# Substitutions at an antibody interface with Streptomyces arsenate reductase

This site on Streptomyces arsenate reductase poses a problem of mixed chemistry. Lysines and arginines lie close to glutamates, with small nonpolar patches between them, so a side chain that suits one neighbour may be poorly matched to the next. The binder was an antibody Fv, and each variant was compared with the baseline, meaning the best design up to that point. All structures and binding outcomes here were computed, not measured.

Target sequence: MSPMEIWINPACSKCRGALSLLDAEAAEYTVRRYLEDQPTEDEIRDVLDRLGLEPWDITRTQEAVAKELGVREWGREAKDREQWVAALASHPKLIQRPIITADDGSAVVARTDEAVRDALGRRPSA

Starting Fv: VH: QITLKESGPTLVKPTQTLTLTCTFSGFSLPFSYLDFSWIRQPPGKALEWLASIDSDDYRAYNPSLKSRLTVTKDTSKNQVVLTMTNMDPVDTATYYCARIFELSPDYWGQGTLVTVSS VL: DIQMTQSPSSLSTSVGDRVTITCRASQDIRDFLAWYQQKPGKAPKLLIYDATDLESGVASRFSGSGSGTDFTFTISSLQPEDVATYFCQQNYDTPHTFGQGTKLEIK

This is the structural model for those sequences.
Amino acid sequence: MSPMEIWINPACSKCRGALSLLDAEAAEYTVRRYLEDQPTEDEIRDVLDRLGLEPWDITRTQEAVAKELGVREWGREAKDREQWVAALASHPKLIQRPIITADDGSAVVARTDEAVRDALGRRPSA
Amino acid sequence: QITLKESGPTLVKPTQTLTLTCTFSGFSLPFSYLDFSWIRQPPGKALEWLASIDSDDYRAYNPSLKSRLTVTKDTSKNQVVLTMTNMDPVDTATYYCARIFELSPDYWGQGTLVTVSS
Amino acid sequence: DIQMTQSPSSLSTSVGDRVTITCRASQDIRDFLAWYQQKPGKAPKLLIYDATDLESGVASRFSGSGSGTDFTFTISSLQPEDVATYFCQQNYDTPHTFGQGTKLEIK
């Protein structure tokens, strides 16, 4: 049995909303408090692959640390990817949340009820 | 119950340094997860953002006041402290501390009026 | 600094009426805008964050819309307890500037 995993910041309303919906649907899932259990660069690369997204697509550029690092001015080409991945690993507060890794091994940034329900509907190939 | 309470002097003379302390309690999350800001409101005027300090101790300051402001956290006392140097009568305002939620201040203290006069 | 311009500066209307307040940013702030209610002698209360998201415990008659530079705050059916001053605030870039406010009264 491979329950879904959800990356949670407990202070985030979208995270609490996602958990509430998963509980209402009686979903089986595990929680990763990614600010305490920080993802490695490799874990971030893996999640990005599962999301089908680039690191700048999941970077919270409004955070104080993003402004200090100047990430809004960084390049967004393939050659720049590792700089963004390193920033996300070093400063996990930058990571957009929640992120659900679905049963089929894909992932979503689950900030709406629709996105959470989409993740719930994903099943491994028969 | 969630509370934030500002404390410090209510009367300050020009050129003196103001130190305000925000003490918080009642949040279900540990202090280390919380982000805070200081905002002031001069009598009859718009709110003015002063400073913020996040869970990773990154600080941001209003650029027009940056040389005069320092914000710190004391995790052992559940306190956030604002220091503002070289006070002037134009700095007379109600000073608020607030918890930041989704980049926006959501729980505010009652505020403390600080008057700067000779 | 990003300037936030609210209109109208004051508004007087009747219980049950629909209220609309606008806020315009001097540059694109995406959806990084909040709306607050402030009653005399009290601290502001957050109503709307991220332009459209209702804060927990806030009545469903309050809503927000817009993105980029033009934002709208709406009270679908004005209640007596809604008499207050309403402010927008951008949190896209520092300093996180507030609008001057809109004073709402009941005729």

Numbering runs sequentially along each chain and follows no antibody scheme.

## Heavy-chain D to F at position 56

In CDR-H2, heavy-chain D56 only grazed the target's K93. Replacing it with phenylalanine was predicted to strengthen binding, and this variant became the baseline. The ring lay against target L35, P92 and K93, probably covering nonpolar surface that aspartate had left unused. Elsewhere, target K67 traded a hydrogen bond with the light-chain Y92 backbone for one with light-chain T94.

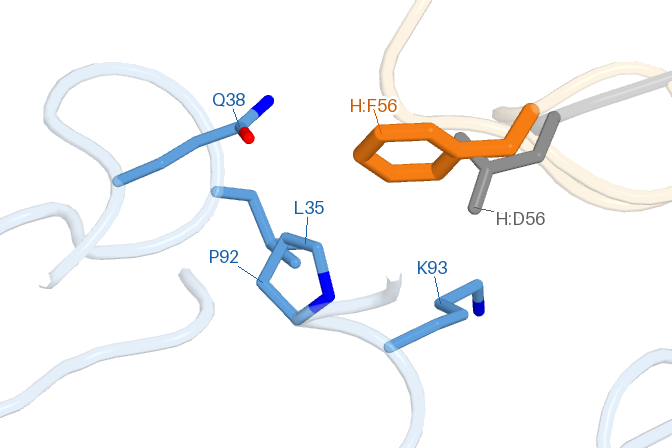
Heavy-chain D to F at position 56, with the old side chain gray, the new one orange, and target L35, P92 and K93 blue. Here and below, any dashes link polar atoms that lie close in one sampled model; the text goes by what most predictions agree on, which may be fewer bonds.

## Heavy-chain Y to A at position 58

Heavy-chain Y58, also in CDR-H2, rested on target V65 and E68 and hydrogen-bonded to H91. Cutting it back to alanine left predicted binding about the same, and the baseline kept tyrosine. Alanine touched only V65, which suggests that the ring's other contacts added little on balance.

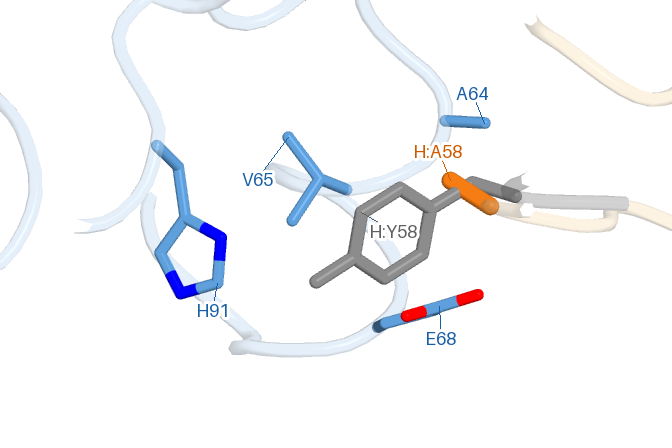
Heavy-chain Y to A at position 58, beside target V65, E68 and H91.

## Heavy-chain Y to D at position 58

The same tyrosine, with its contacts to target V65, E68 and H91, was next changed to aspartate. This was computed to be strongly unfavorable and was dropped. Aspartate still touched V65, but the binding pose shifted. Since losing the ring had been tolerated, the likely cause was the negative charge placed near E68.

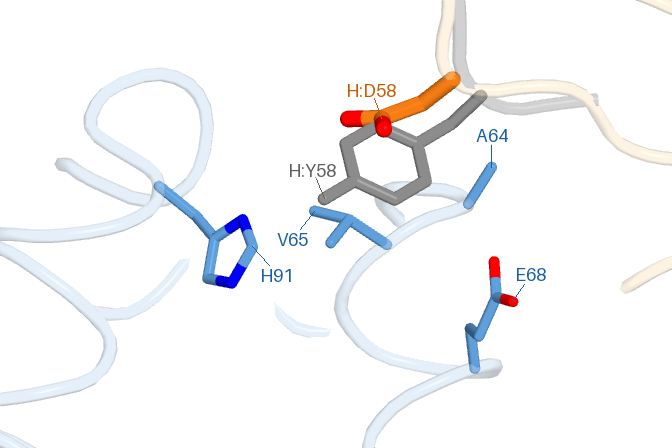
Heavy-chain Y to D at position 58, beside target V65, E68 and H91.

## Heavy-chain F to K at position 56

Lysine replaced the heavy-chain phenylalanine that covered target L35, P92 and K93. The substitution was predicted to weaken binding, so phenylalanine stayed. Lysine made only glancing contact with L35 and K93. A flexible cation was presumably a poor match for a nonpolar patch bordered by another lysine.

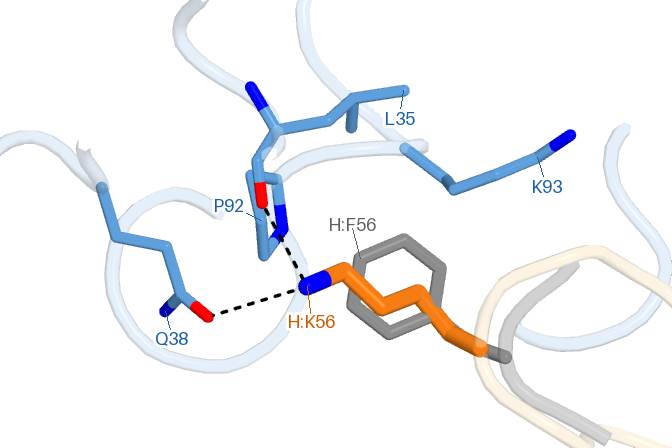
Heavy-chain F to K at position 56, with target L35, P92 and K93.

## Heavy-chain Y to V at position 33

Heavy-chain Y33 in CDR-H1 lay against target P10 and E36 and hydrogen-bonded to the latter. Valine was predicted to weaken binding sharply and was not kept. It scarcely reached E36 and lost P10, although heavy-chain Y58 gained contact with target H91, and heavy-chain F101 with target A11. The short, beta-branched side chain probably could not span the gap.

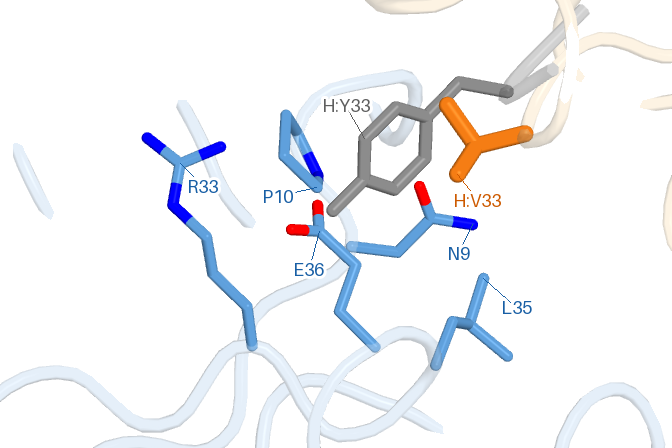
Heavy-chain Y to V at position 33, near target P10, L35 and E36.

## Heavy-chain L to W at position 29

In the same loop, heavy-chain L29 sat on target P10 and A11. Tryptophan here was computed to be highly unfavorable, leaving the baseline unchanged. The indole touched P10 but not A11, and may have been too bulky to settle against this small patch.

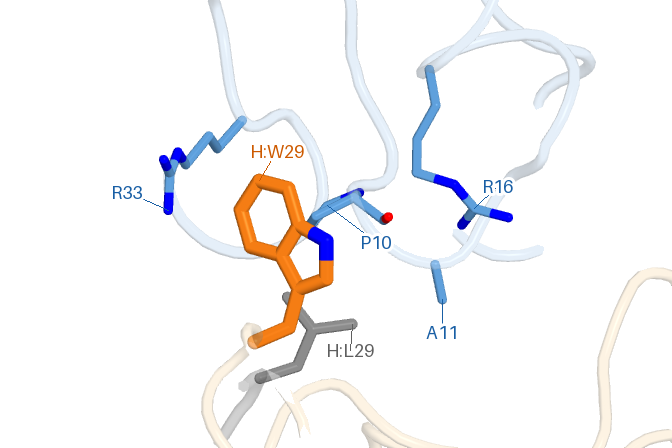
Heavy-chain L to W at position 29, near target P10, A11 and R16.

## Heavy-chain L to D at position 103

Heavy-chain L103 in CDR-H3 leaned on target Q62. The change to aspartate was computed to be favorable and was carried forward. Aspartate preserved that contact, hydrogen-bonded to Q62 and formed a salt bridge with target R60. These polar interactions, unavailable to leucine, apparently outweighed the nearby negative charge of target E63.

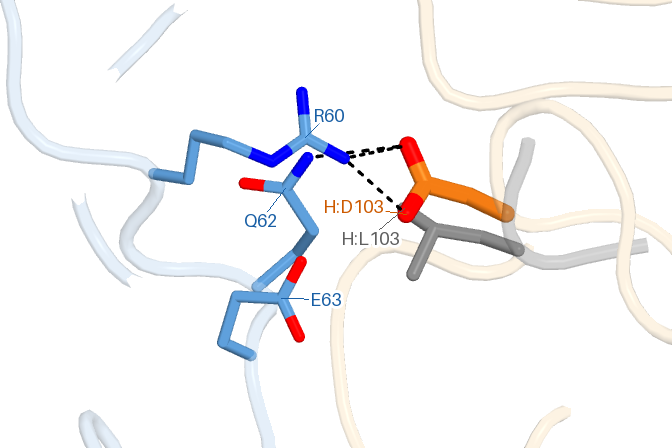
Heavy-chain L to D at position 103, with target R60, Q62 and E63.

## Heavy-chain L to V at position 29

Valine was then tried in place of heavy-chain L29, over target P10 and A11. Predicted binding was essentially unchanged, and leucine remained. Valine maintained both contacts, so a modest aliphatic side chain seemed sufficient.

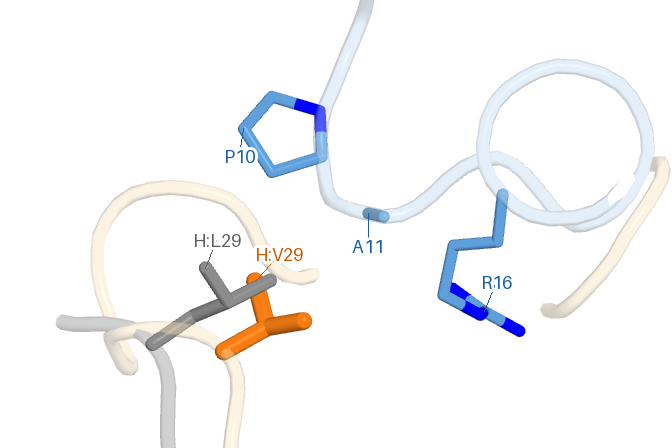
Heavy-chain L to V at position 29, with target P10, A11 and R16.

## Light-chain D to W at position 50

Light-chain D50 in CDR-L2 formed a salt bridge with target R111. Substituting tryptophan was predicted to weaken binding, and the variant was set aside. The ring lay against target K14, a contact that probably did not repay the loss of the charge pair.

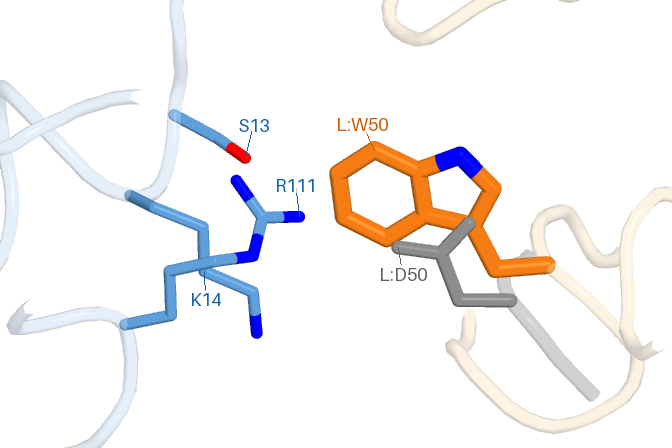
Light-chain D to W at position 50, near target S13, K14 and R111.

## Heavy-chain E to D at position 102

Heavy-chain E102 in CDR-H3 sat against target S13, hydrogen-bonded to its backbone and side chain, and made salt bridges with target R97 and R111. Shortening it to aspartate was predicted to strengthen binding, giving a new baseline. Aspartate kept the S13 interactions but lost the salt bridges, and heavy-chain F101 came away from S13. The contacts did not explain the gain, though a shorter side chain may lose less freedom on binding.

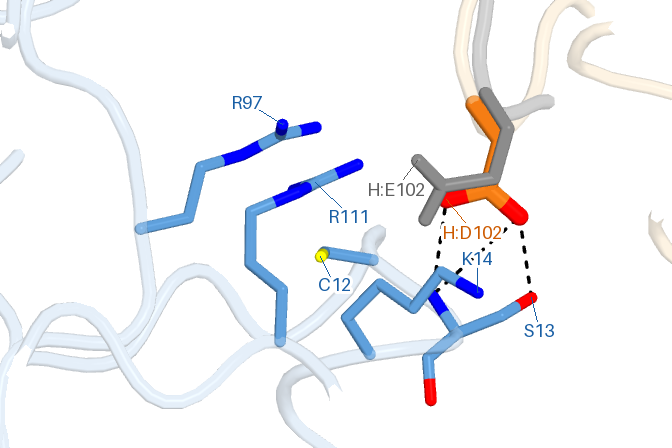
Heavy-chain E to D at position 102, with target S13, R97 and R111.

## Heavy-chain D to I at position 103

Isoleucine replaced heavy-chain D103, which had paired with target R60 and hydrogen-bonded to Q62. The computed effect was very unfavorable, so aspartate was retained. Isoleucine merely rested on Q62, while heavy-chain D102 gave up its hydrogen bonds to target S13 and paired with R60 and R97. The acid at position 103 may therefore also have helped keep its neighbour directed at S13.

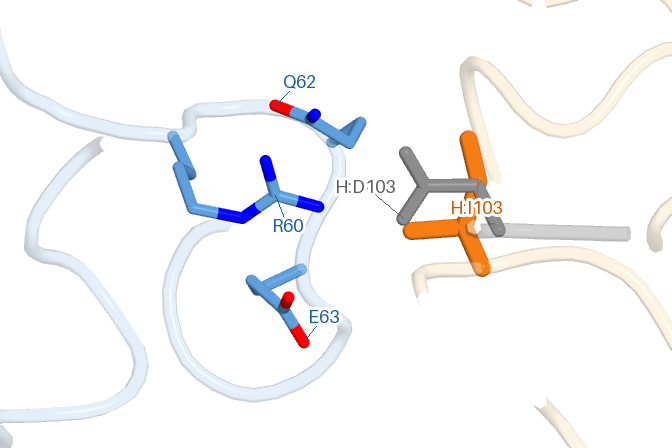
Heavy-chain D to I at position 103, with target R60, Q62 and E63.

## Heavy-chain D to Y at position 102

Heavy-chain D102, hydrogen-bonded to target S13, was exchanged for tyrosine. Binding was predicted to weaken greatly, and the baseline stood. The complex could not be modelled with confidence, so no new contacts could be assigned. A large ring plausibly did not fit where either acid had.

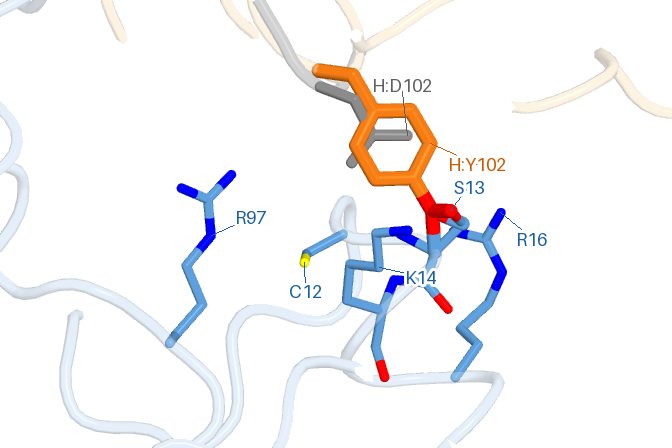
Heavy-chain D to Y at position 102, with target C12, S13, K14 and R97.

## Heavy-chain D to E at position 54

In CDR-H2, heavy-chain D54 touched target K93 and lay near the like charge of E63. Lengthening it to glutamate was computed to be strongly unfavorable and was not adopted. Glutamate gained a salt bridge with K93 while remaining near E63. However, heavy-chain F56 lost contact with target P92 and K93, and light-chain D50 lost its salt bridge to target R111. The extra methylene seemed to buy a local interaction at the expense of the wider fit.

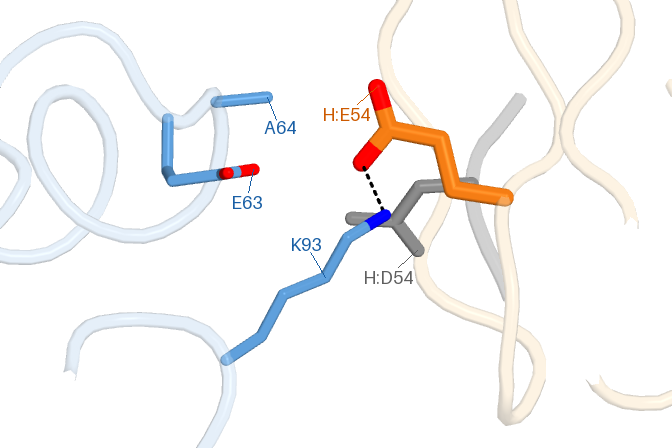
Heavy-chain D to E at position 54, beside target E63, A64 and K93.

## Heavy-chain Y to L at position 33

Leucine took the place of heavy-chain Y33, which contacted target P10 and hydrogen-bonded to E36. The substitution was computed to be roughly neutral, and tyrosine stayed. Leucine lost P10 and the hydrogen bond but still lay against E36. Set beside valine, this suggested that reaching E36 mattered more than the hydroxyl or aromatic ring.

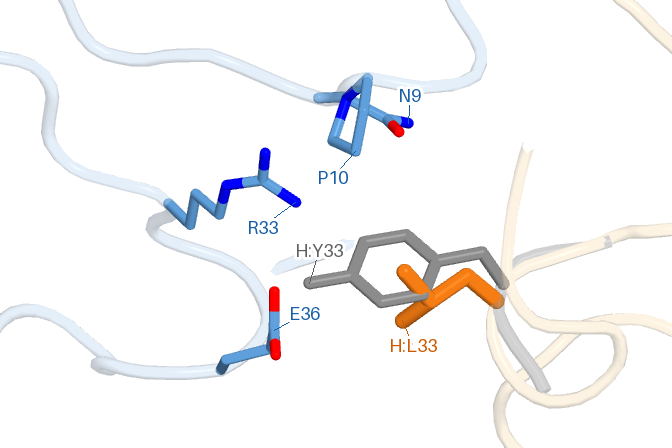
Heavy-chain Y to L at position 33, near target P10 and E36.

## Heavy-chain F to T at position 101 and light-chain F to L at position 32

Heavy-chain F101 in CDR-H3, by then against target A11, C12 and R16, became threonine, while light-chain F32 in CDR-L1, against target Q62, became leucine. Together they were predicted to strengthen binding, and both were kept. Threonine only brushed A11, and leucine still contacted Q62. Light-chain Y49 gained a hydrogen bond to target S13, and light-chain R30 approached the like charge of target R72. Smaller side chains may have let the loops settle better, but neither substitution could be credited alone.

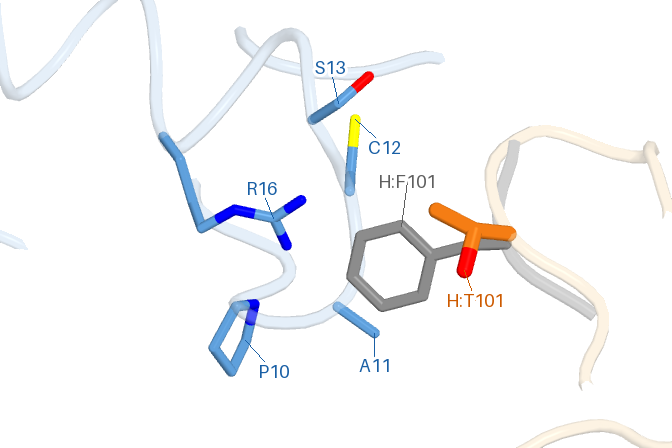
Heavy-chain F to T at position 101, with target A11, C12, S13 and R16.

## The final design and what the target wants

The best design combined heavy-chain F56, T101, D102 and D103 with light-chain L32. It was predicted to bind far more strongly than the starting Fv, and its interface was modelled with confidence.

Final Fv: VH: QITLKESGPTLVKPTQTLTLTCTFSGFSLPFSYLDFSWIRQPPGKALEWLASIDSFDYRAYNPSLKSRLTVTKDTSKNQVVLTMTNMDPVDTATYYCARITDDSPDYWGQGTLVTVSS VL: DIQMTQSPSSLSTSVGDRVTITCRASQDIRDLLAWYQQKPGKAPKLLIYDATDLESGVASRFSGSGSGTDFTFTISSLQPEDVATYFCQQNYDTPHTFGQGTKLEIK

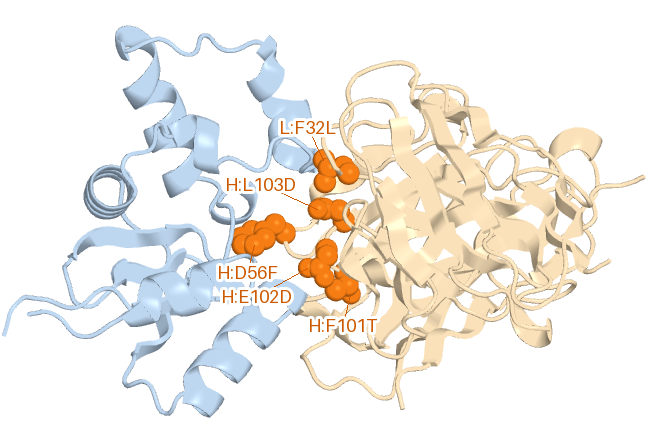
The final complex, with the target pale blue, the binder pale orange, and side chains that differ from the start as orange spheres.

The predictions favored short acids at the site's polar positions: heavy-chain D102 for hydrogen bonds to target S13, heavy-chain D103 for target R60 and Q62, and light-chain D50 for target R111. Salt bridges from heavy-chain D35 and light-chain D53 and D93 also appeared in the model, but those positions were not varied.

For packing, the predictions favored an aromatic ring at heavy-chain position 56, against target L35 and K93. Heavy-chain position 29 suited a modest aliphatic residue over target P10 and A11, and position 33 needed enough length to reach target E36. Rings appeared dispensable at heavy-chain position 58 and, when replaced together, at heavy-chain 101 and light-chain 32.

On the heavy chain, the predictions argued against large rings at 29 and 102, valine at 33, glutamate at 54, lysine at 56, aspartate at 58 and aliphatic residues at 103. On the light chain, they argued against trading the acid at 50 for tryptophan. An added salt bridge was no guarantee of better predicted binding, and acids seemed to help only where their length and surroundings suited them.